# Side-chain substitutions at the interface of an Fv with a DUF6362 protein

The target was a DUF6362 domain-containing protein from Pelagibius, possibly a single domain of it: MIAHEPGPRCGRESSKAEFRTKLTIQHGYKLAEEAGRDQPSLKDAIWELLMEAADTLKRLPNRERGWLTATSRAHWPEVVRDFDTGGSRSRVVRLRRAPASAEAIDRMDEVLQWLVHAGGAKPQRDVGVLFGLACGLKVMSLKQRYGCGRRTVYDIRDRSLLRLCKWLSGDVGKRRY

The starting binder was an antibody Fv: VH: EVQLVESGGGLVKPGGSLKLSCTASGFTFSSYGMSWVRQTPEKRLEWVAFIGFVDGNQYYPDTVKGRFTISRDNAENTLYLQMSSLKSEDTAIYYCARFGPYTFDYWGLGTTLTVSS VL: DIQMTQSPSSLSASLGGRVTITCKASQDIYEELAWYQHKPGKGPRLLIHYAVNLHPGIPSRFSGSGSGRDYSFSISNLEPEDVATYYCLQDYSGWSFGAGTKLELK

A model of the two together, with the target as the first chain:
Amino acid sequence: MIAHEPGPRCGRESSKAEFRTKLTIQHGYKLAEEAGRDQPSLKDAIWELLMEAADTLKRLPNRERGWLTATSRAHWPEVVRDFDTGGSRSRVVRLRRAPASAEAIDRMDEVLQWLVHAGGAKPQRDVGVLFGLACGLKVMSLKQRYGCGRRTVYDIRDRSLLRLCKWLSGDVGKRRY
Amino acid sequence: EVQLVESGGGLVKPGGSLKLSCTASGFTFSSYGMSWVRQTPEKRLEWVAFIGFVDGNQYYPDTVKGRFTISRDNAENTLYLQMSSLKSEDTAIYYCARFGPYTFDYWGLGTTLTVSS
Amino acid sequence: DIQMTQSPSSLSASLGGRVTITCKASQDIYEELAWYQHKPGKGPRLLIHYAVNLHPGIPSRFSGSGSGRDYSFSISNLEPEDVATYYCLQDYSGWSFGAGTKLELK
């Protein structure tokens, strides 16, 4: 069992960073299998990782993580900050059980940075719908908050997940041979 | 500053083989998907190969599948295109391109392949 | 495969003018479309991503619009440096380019 100790960033060009992403994706596949998916896809794995990240964010002790997340927040899409900051009235953060593990926090930070690649032409809507669903928000609340036009909430989620698949693995929808 | 430099182009007879290289600098090569795109004499742009960074998955259009192989050496920051069974319609300028946060964002200047008898 | 029909194939316009180029996809591509400028001896330059978003560092006289299958790209206040060939790219499923539009100034 290898314990990961988070530290200051060293840059993103190391083989260590590439290895971490592979481990995160493998964890996503494990989560999808535990959720009952038979032979889960990369899209399924990423969806489970987003739900885990949303849960981890809710578990964090807000004051003590301030400096740790300040650098990470600079790399997260603006919509994540809209949940945590701004003119919003009180946010209810429920702590249910033990704090998140160091590994879960590291995965959360990486997965939340991926969200910059999930948005398309309307990135605040796309990421807001995707992450809002991962946070457990209701479909009607997301429609009211972001406006979906001719797209359903689930169409927006699915397209956003596929953008992440393309970014992470190059899945172009063509047969590999 | 992001820089992509292709090399290895030249004149080849039909049926021949050639390997192109693209050396990358100014970014973390191992964290990006990479692609080869070509411009034909008719000025059409055609995607020819893509390689991912996480699992190294390779993708090709039907026009080159089985004849071209994309590969990468992350230790050398180099992308390759091995081409075989070359045809006259493969004559083109070949560009190396990085797949950025949104789409192909940085491209090289290209290297020219001419397939002629 | 997704075909991109780009028109017109060539344009001639005056300095300071405005031009519009269109691309039509063979199916809905969900705004997964980019616009490129290409000059001889150089690599393509990304101008617009996701149909409407100006890429960082690109002047605001370039713009894009559209949805579904139908997309447009415009250049206002034409400058001599805009002489180039312009391409759309869909990256919804694989990658397909339009045939290109050669822009010349009079």

At the site, VH lay against the target's helical residues Ile25, His117, Trp167 and Leu168 and the loop at Gly170. VL faced the Gly120–Ala121 loop and a basic patch formed by Arg151, Arg159, Arg163 and Lys166. Numbering is sequential along each chain, and residues not marked VH or VL belong to the target.

All structures and effects on binding were computed, and none was tested experimentally. Each mutant was built on the running best, initially the starting Fv, and compared with it.

## The second CDRs and their neighbours

The first mutant changed VH valine 54 to proline. The valine had packed against Ile25 and Leu168. Relative to the running best, this mutant was predicted to bind worse. It could not be placed on the target with confidence, perhaps because proline strained CDR-H2 or fitted these aliphatic partners less well.

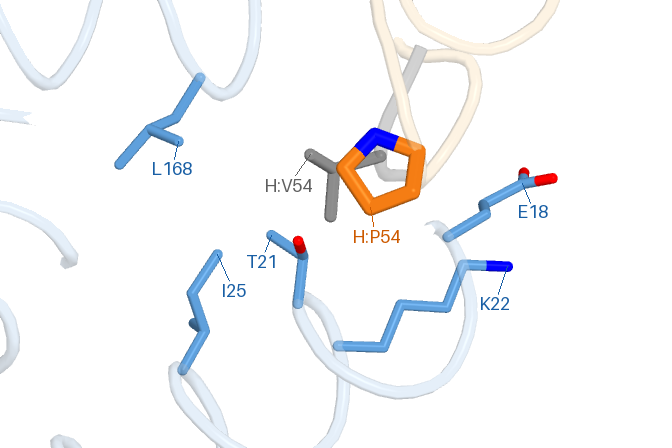
VH valine 54 to proline, laid onto the earlier pose near Ile25 and Leu168, with the old side chain gray, the new one orange and target residues blue. Throughout, dashed lines are the polar contacts of just the one model drawn; the description keeps to bonds found in a majority of the models.

The next mutant combined VL tyrosine 50 to aspartate with VL valine 52 to isoleucine. The tyrosine had rested on Gly120, Ala121 and Arg163, while the valine only grazed Ala121. Computationally, this binder bound favorably, and it became the running best. VL Asp50 kept the loop contacts but not Arg163, VL Ile52 packed on Ala121, and VL Asn53 gained a hydrogen bond to the Ala121 backbone. A closer fit to the loop may explain the gain, although neither substitution was tested alone.

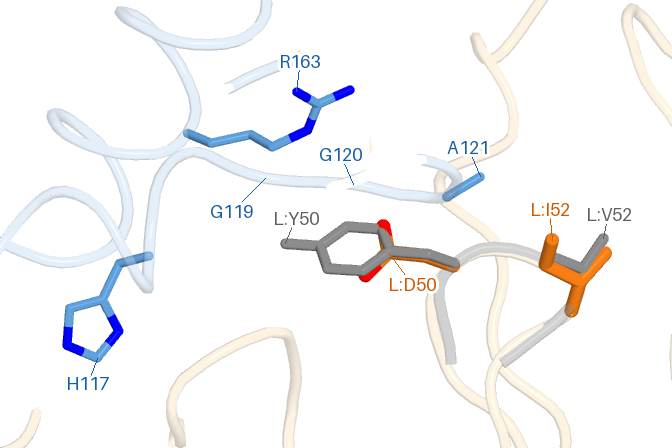
VL tyrosine 50 to aspartate and valine 52 to isoleucine, beside Gly120, Ala121 and Arg163.

Substituting VH phenylalanine 53 to proline removed a ring that lay on Trp167 and Leu168. In this variant, predicted recognition of the target was far poorer. No reliable pose emerged, suggesting that this hydrophobic patch needed the particular fit of phenylalanine.

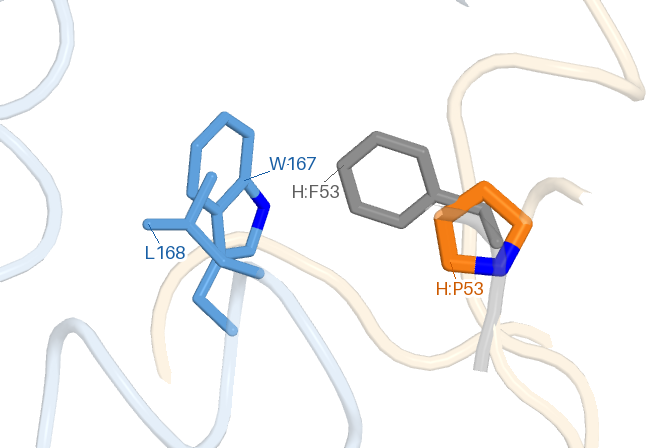
VH phenylalanine 53 to proline, laid onto the earlier pose at Trp167 and Leu168.

VH tyrosine 59 to aspartate was paired with VH phenylalanine 99 to leucine in CDR-H3. The tyrosine had covered Gly170 and Asp171, and the phenylalanine Lys166 and Trp167. The double mutant was expected to bind much worse than the running best, and its placement was uncertain. Repulsion from Asp171 and lost aromatic packing were both plausible causes.

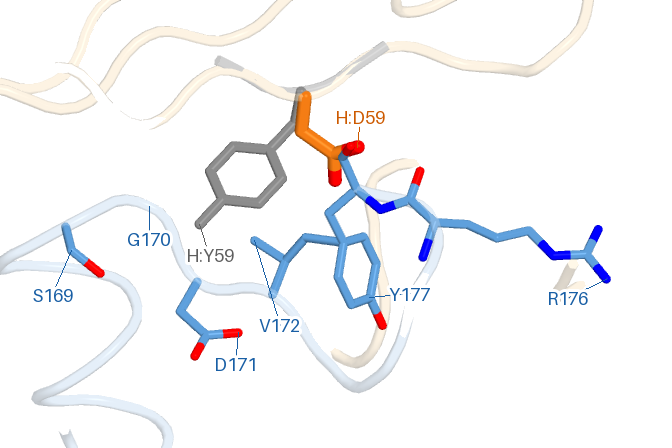
VH tyrosine 59 to aspartate, laid onto the earlier pose near Gly170 and Asp171.

## CDR-L1 and the basic patch

VL glutamate 31 to aspartate shortened a residue that formed salt bridges with Arg150 and Arg151. In the computation, this binder compared very unfavorably with the running best and had no dependable pose. Since the charge was unchanged, the extra methylene of glutamate may have been needed to reach the arginines.

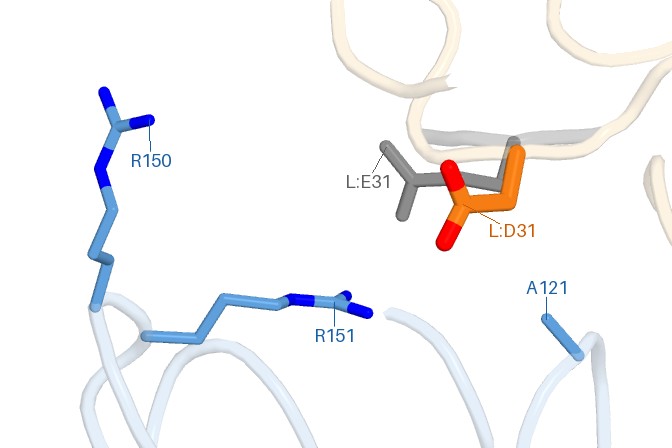
VL glutamate 31 to aspartate, with Arg150 and Arg151.

VL glutamate 32 to isoleucine neutralized a residue that bridged Arg159, Arg163 and Lys166 and also packed on Arg163. Predicted recognition was poorer. The isoleucine lay against both arginines, while VL Glu31 and VL Asp50 took up salt bridges to Arg159 and Arg163, respectively, and VL Tyr30 gained a backbone hydrogen bond to Arg159. However, VH Asn74 lost Glu18, VH Pro101 lost its packing on His117, and VL Tyr92 lost Arg159. The neighbouring acids apparently compensated only in part.

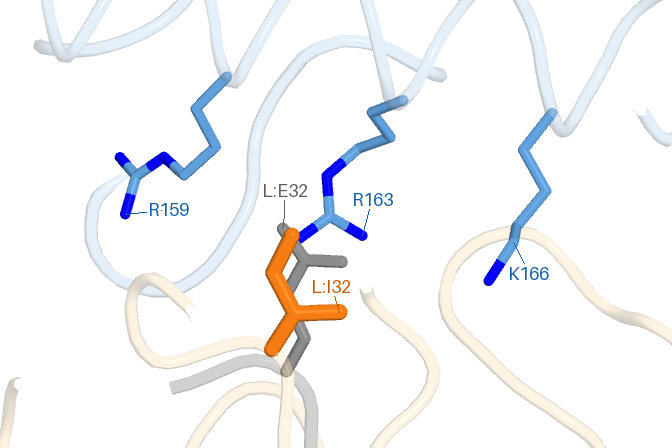
VL glutamate 32 to isoleucine, with Arg159, Arg163 and Lys166.

Another mutant joined VL tyrosine 30 to arginine with VL serine 93 to asparagine. The tyrosine had packed on Arg151 and Arg159, whereas the serine had no lasting contact. Relative to the running best, the mutant was predicted to bind far worse, and no convincing complex was obtained. Trading a ring for a positive charge among arginines was a likely cause, though the two substitutions were not separated.

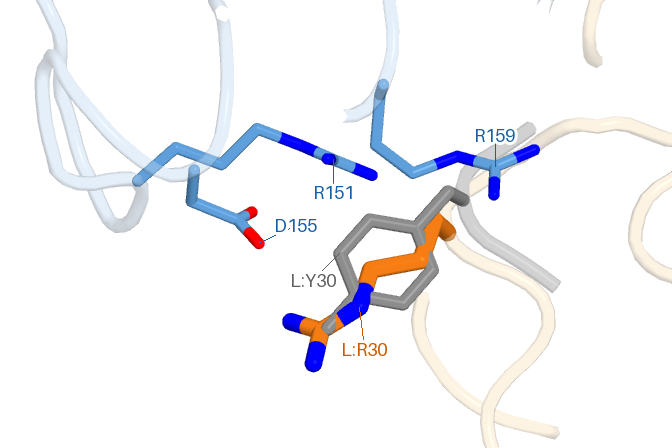
VL tyrosine 30 to arginine, near Arg151, Asp155 and Arg159.

## Aromatic contacts and the edges of the site

VH aspartate 55 to asparagine altered a CDR-H2 residue that only brushed Ser169. Computationally, the resulting binder bound much less favorably, with no trustworthy pose. So slight a contact did not explain the result.

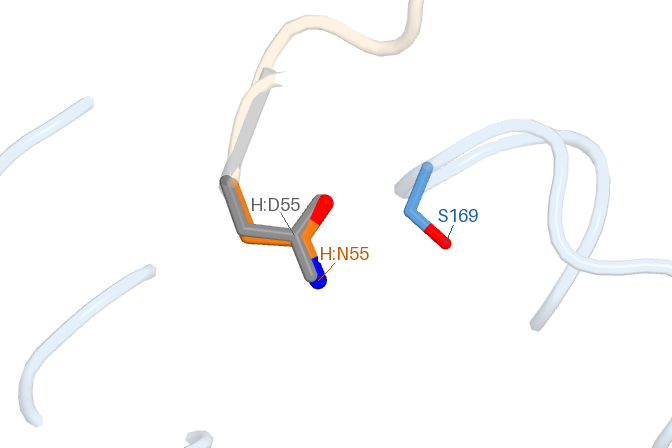
VH aspartate 55 to asparagine, beside Ser169.

VH phenylalanine 99 to serine and VL tyrosine 30 to glycine were introduced together. The former ring had contacted Lys166 and Trp167, and the latter Arg151 and Arg159. Modelled recognition was far poorer, and the Fv's position was unresolved. Both chains had lost a broad packing surface, and either loss might have sufficed.

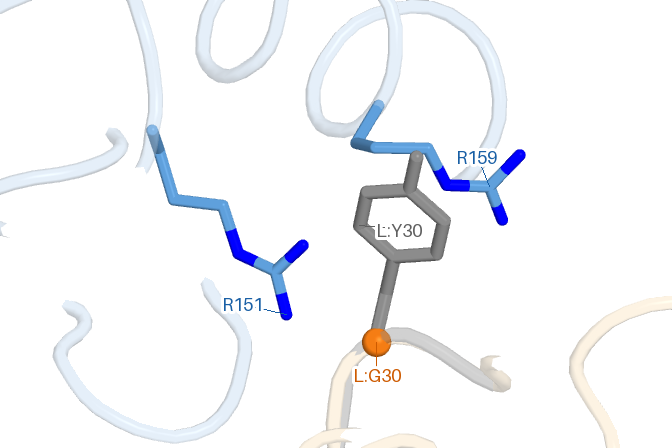
VL tyrosine 30 to glycine, laid onto the earlier pose at Arg151 and Arg159.

VH serine 30 to glycine affected a residue that touched Ser14 and hydrogen-bonded to its backbone. The mutant was expected to bind about as well as the running best and was not carried forward. The glycine made only a glancing contact with Glu18, so this peripheral hydrogen bond seemed dispensable.

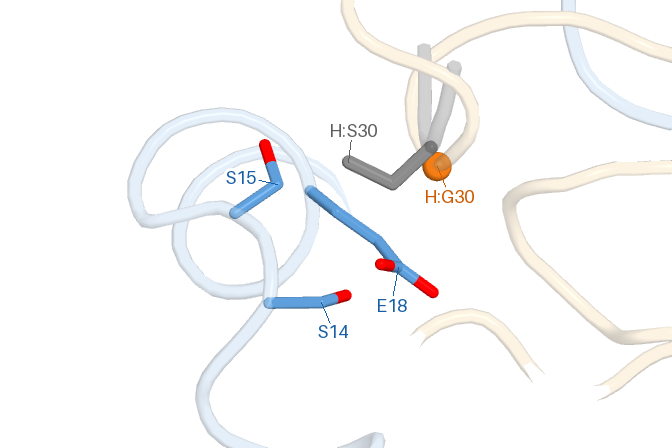
VH serine 30 to glycine, near Ser14, Ser15 and Glu18.

VL asparagine 53 to threonine was combined with VL tyrosine 92 to aspartate. The asparagine had hydrogen-bonded to the backbone of Gly120 and Ala121, and the tyrosine had leaned on Arg159. Computed binding was very unfavorable compared with the running best, and no pose was credible. Threonine may have been too short for the loop, or aspartate, despite its complementary charge, a poor replacement for the ring.

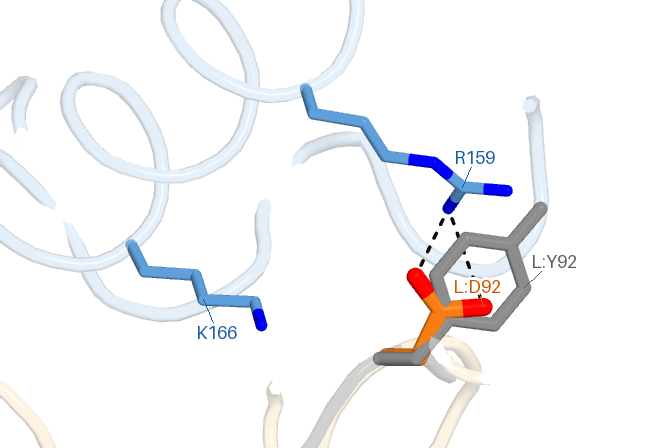
VL tyrosine 92 to aspartate, with Arg159 and Lys166.

VH phenylalanine 53 to tyrosine added a hydroxyl to the ring that sat on Trp167 and Leu168. In this variant, predicted recognition was much poorer, and the complex could not be modelled reliably. Taken with the proline mutant, this suggested that the position required a nonpolar ring with no extra bulk at its tip.

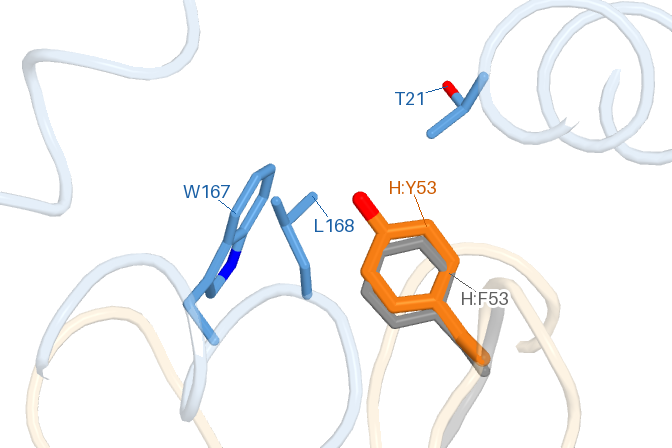
VH phenylalanine 53 to tyrosine, near Thr21, Trp167 and Leu168.

VL tyrosine 30 to leucine replaced the ring against Arg151 and Arg159 with an aliphatic group. This mutant was predicted to bind far worse than the running best and yielded no firm pose. Hydrophobicity alone appeared insufficient, perhaps because arginine stacks well on a flat aromatic face.

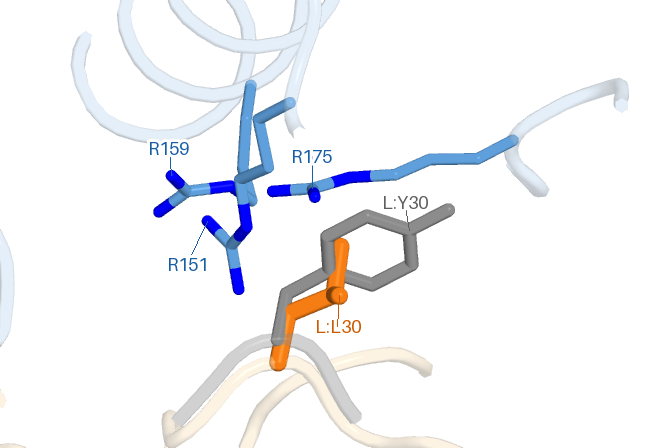
VL tyrosine 30 to leucine, with Arg151 and Arg159.

## The third CDRs and the adjoining CDR-L1

VH proline 101 to glutamine changed a residue that packed on His117 and made a backbone hydrogen bond to it. Computationally, the binder bound favorably, and it became the running best. Glutamine preserved both contacts and added a hydrogen bond to the Val116 backbone, which plausibly contributed to the gain. Elsewhere, VH Tyr59 reached Val172, and VL Tyr92 formed a backbone hydrogen bond with Arg159.

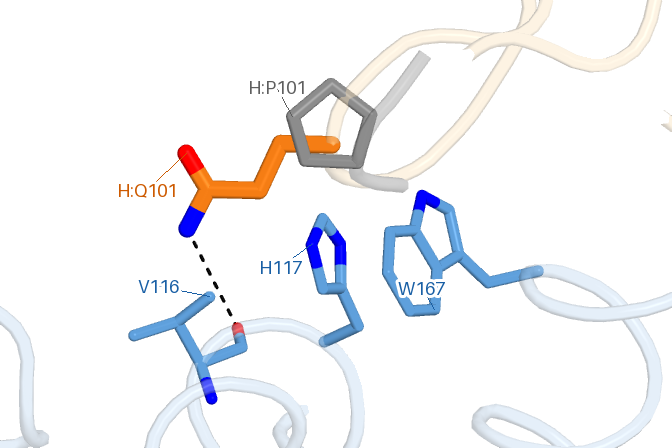
VH proline 101 to glutamine, with Val116, His117 and Trp167.

VL tyrosine 30 to leucine was repeated in this background, where the tyrosine touched Asp155 as well as Arg151 and Arg159. Predicted recognition was far poorer. The pose shifted, and leucine retained only Arg159. The salt bridge from VL Asp28 to Arg151 disappeared, as did the packing of VL Glu32 on Arg163 and VH Tyr59 on Val172. The ring therefore seemed to help seat the Fv on the basic patch.

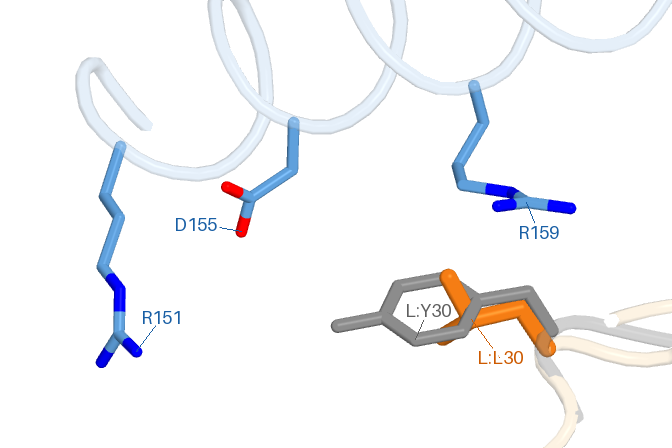
VL tyrosine 30 to leucine, with Arg151, Asp155 and Arg159.

VL glycine 94 to histidine placed a side chain where there had been only marginal contact with Val172. The mutant was predicted to bind better, and it was adopted as the running best. Histidine packed on Val172 and hydrogen-bonded to the Gly170 backbone. VH Tyr59 and VL Trp95 gave up their packing on Val172, but VH Tyr59 gained a hydrogen bond to the Asp171 backbone. The added polar contacts to this loop likely outweighed the losses.

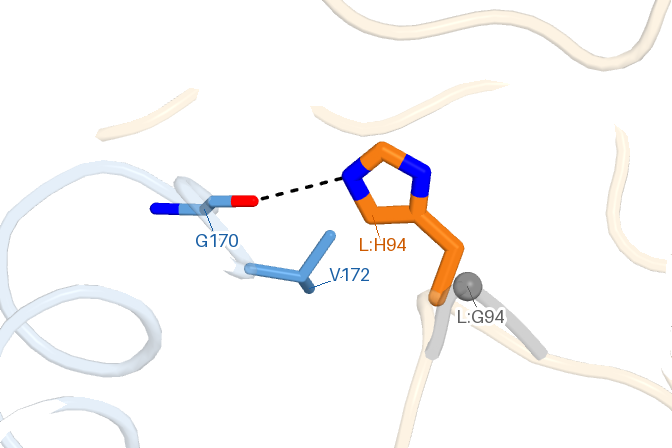
VL glycine 94 to histidine, with Gly170 and Val172.

VH tyrosine 102 to histidine exchanged a ring that skimmed Val116 and Gly119. Computed binding was comparable to that of the running best, which was retained. Histidine touched the same residues just as lightly, consistent with a minor role for this position.

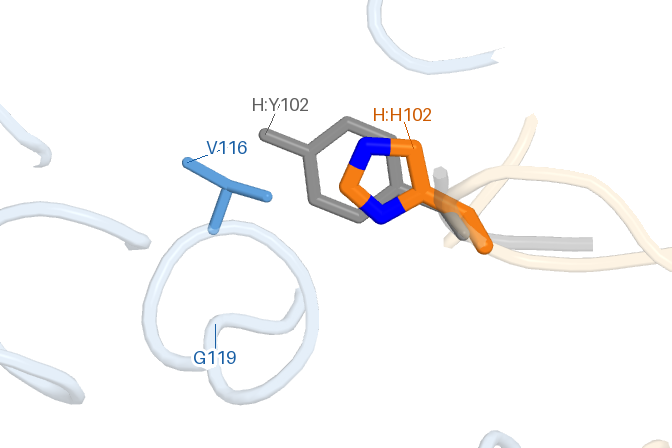
VH tyrosine 102 to histidine, near Val116 and Gly119.

## Requirements of the site

The best design overall carried VH Gln101 and VL Asp50, Ile52 and His94. It was predicted to bind far better than the starting Fv, with a confidently modelled interface.

Its sequence was: VH: EVQLVESGGGLVKPGGSLKLSCTASGFTFSSYGMSWVRQTPEKRLEWVAFIGFVDGNQYYPDTVKGRFTISRDNAENTLYLQMSSLKSEDTAIYYCARFGQYTFDYWGLGTTLTVSS VL: DIQMTQSPSSLSASLGGRVTITCKASQDIYEELAWYQHKPGKGPRLLIHDAINLHPGIPSRFSGSGSGRDYSFSISNLEPEDVATYYCLQDYSHWSFGAGTKLELK

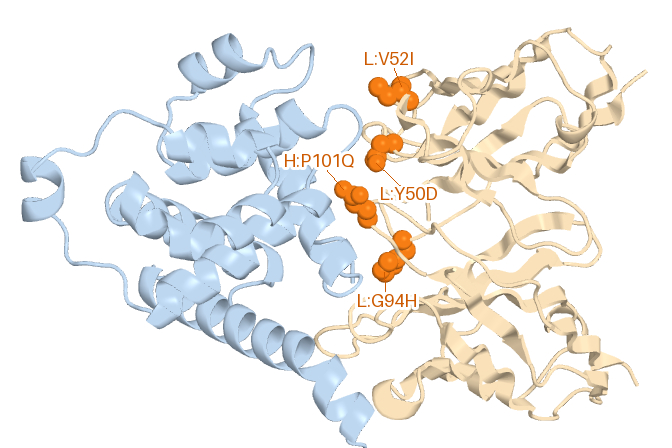
The whole final complex, with the target pale blue, the binder pale orange and side chains that differ from the start as orange spheres.

On the basic patch, the predictions favored tyrosine at VL 30 and glutamate at VL 31 and 32, supported by the untested salt bridges of VL Asp28 and Asp91. On the hydrophobic patch around Trp167, Leu168 and Ile25, they favored phenylalanine at VH 53 and valine at VH 54. Predicted gains accompanied new hydrogen bonds to the target's backbone, from VH Gln101, VL His94 and, once VL Asp50 and Ile52 were present, VL Asn53.

VH Tyr59, VH Phe99, VL Asn53 and VL Tyr92 also appeared worth keeping, although each was changed only in double mutants. VH 30 and 102 tolerated the substitutions tried. The predictions argued against shortening the acid at VL 31, neutralizing VL 32 or VH 55, placing proline at VH 53 or 54, adding a hydroxyl to VH Phe53, and removing the ring from VL 30.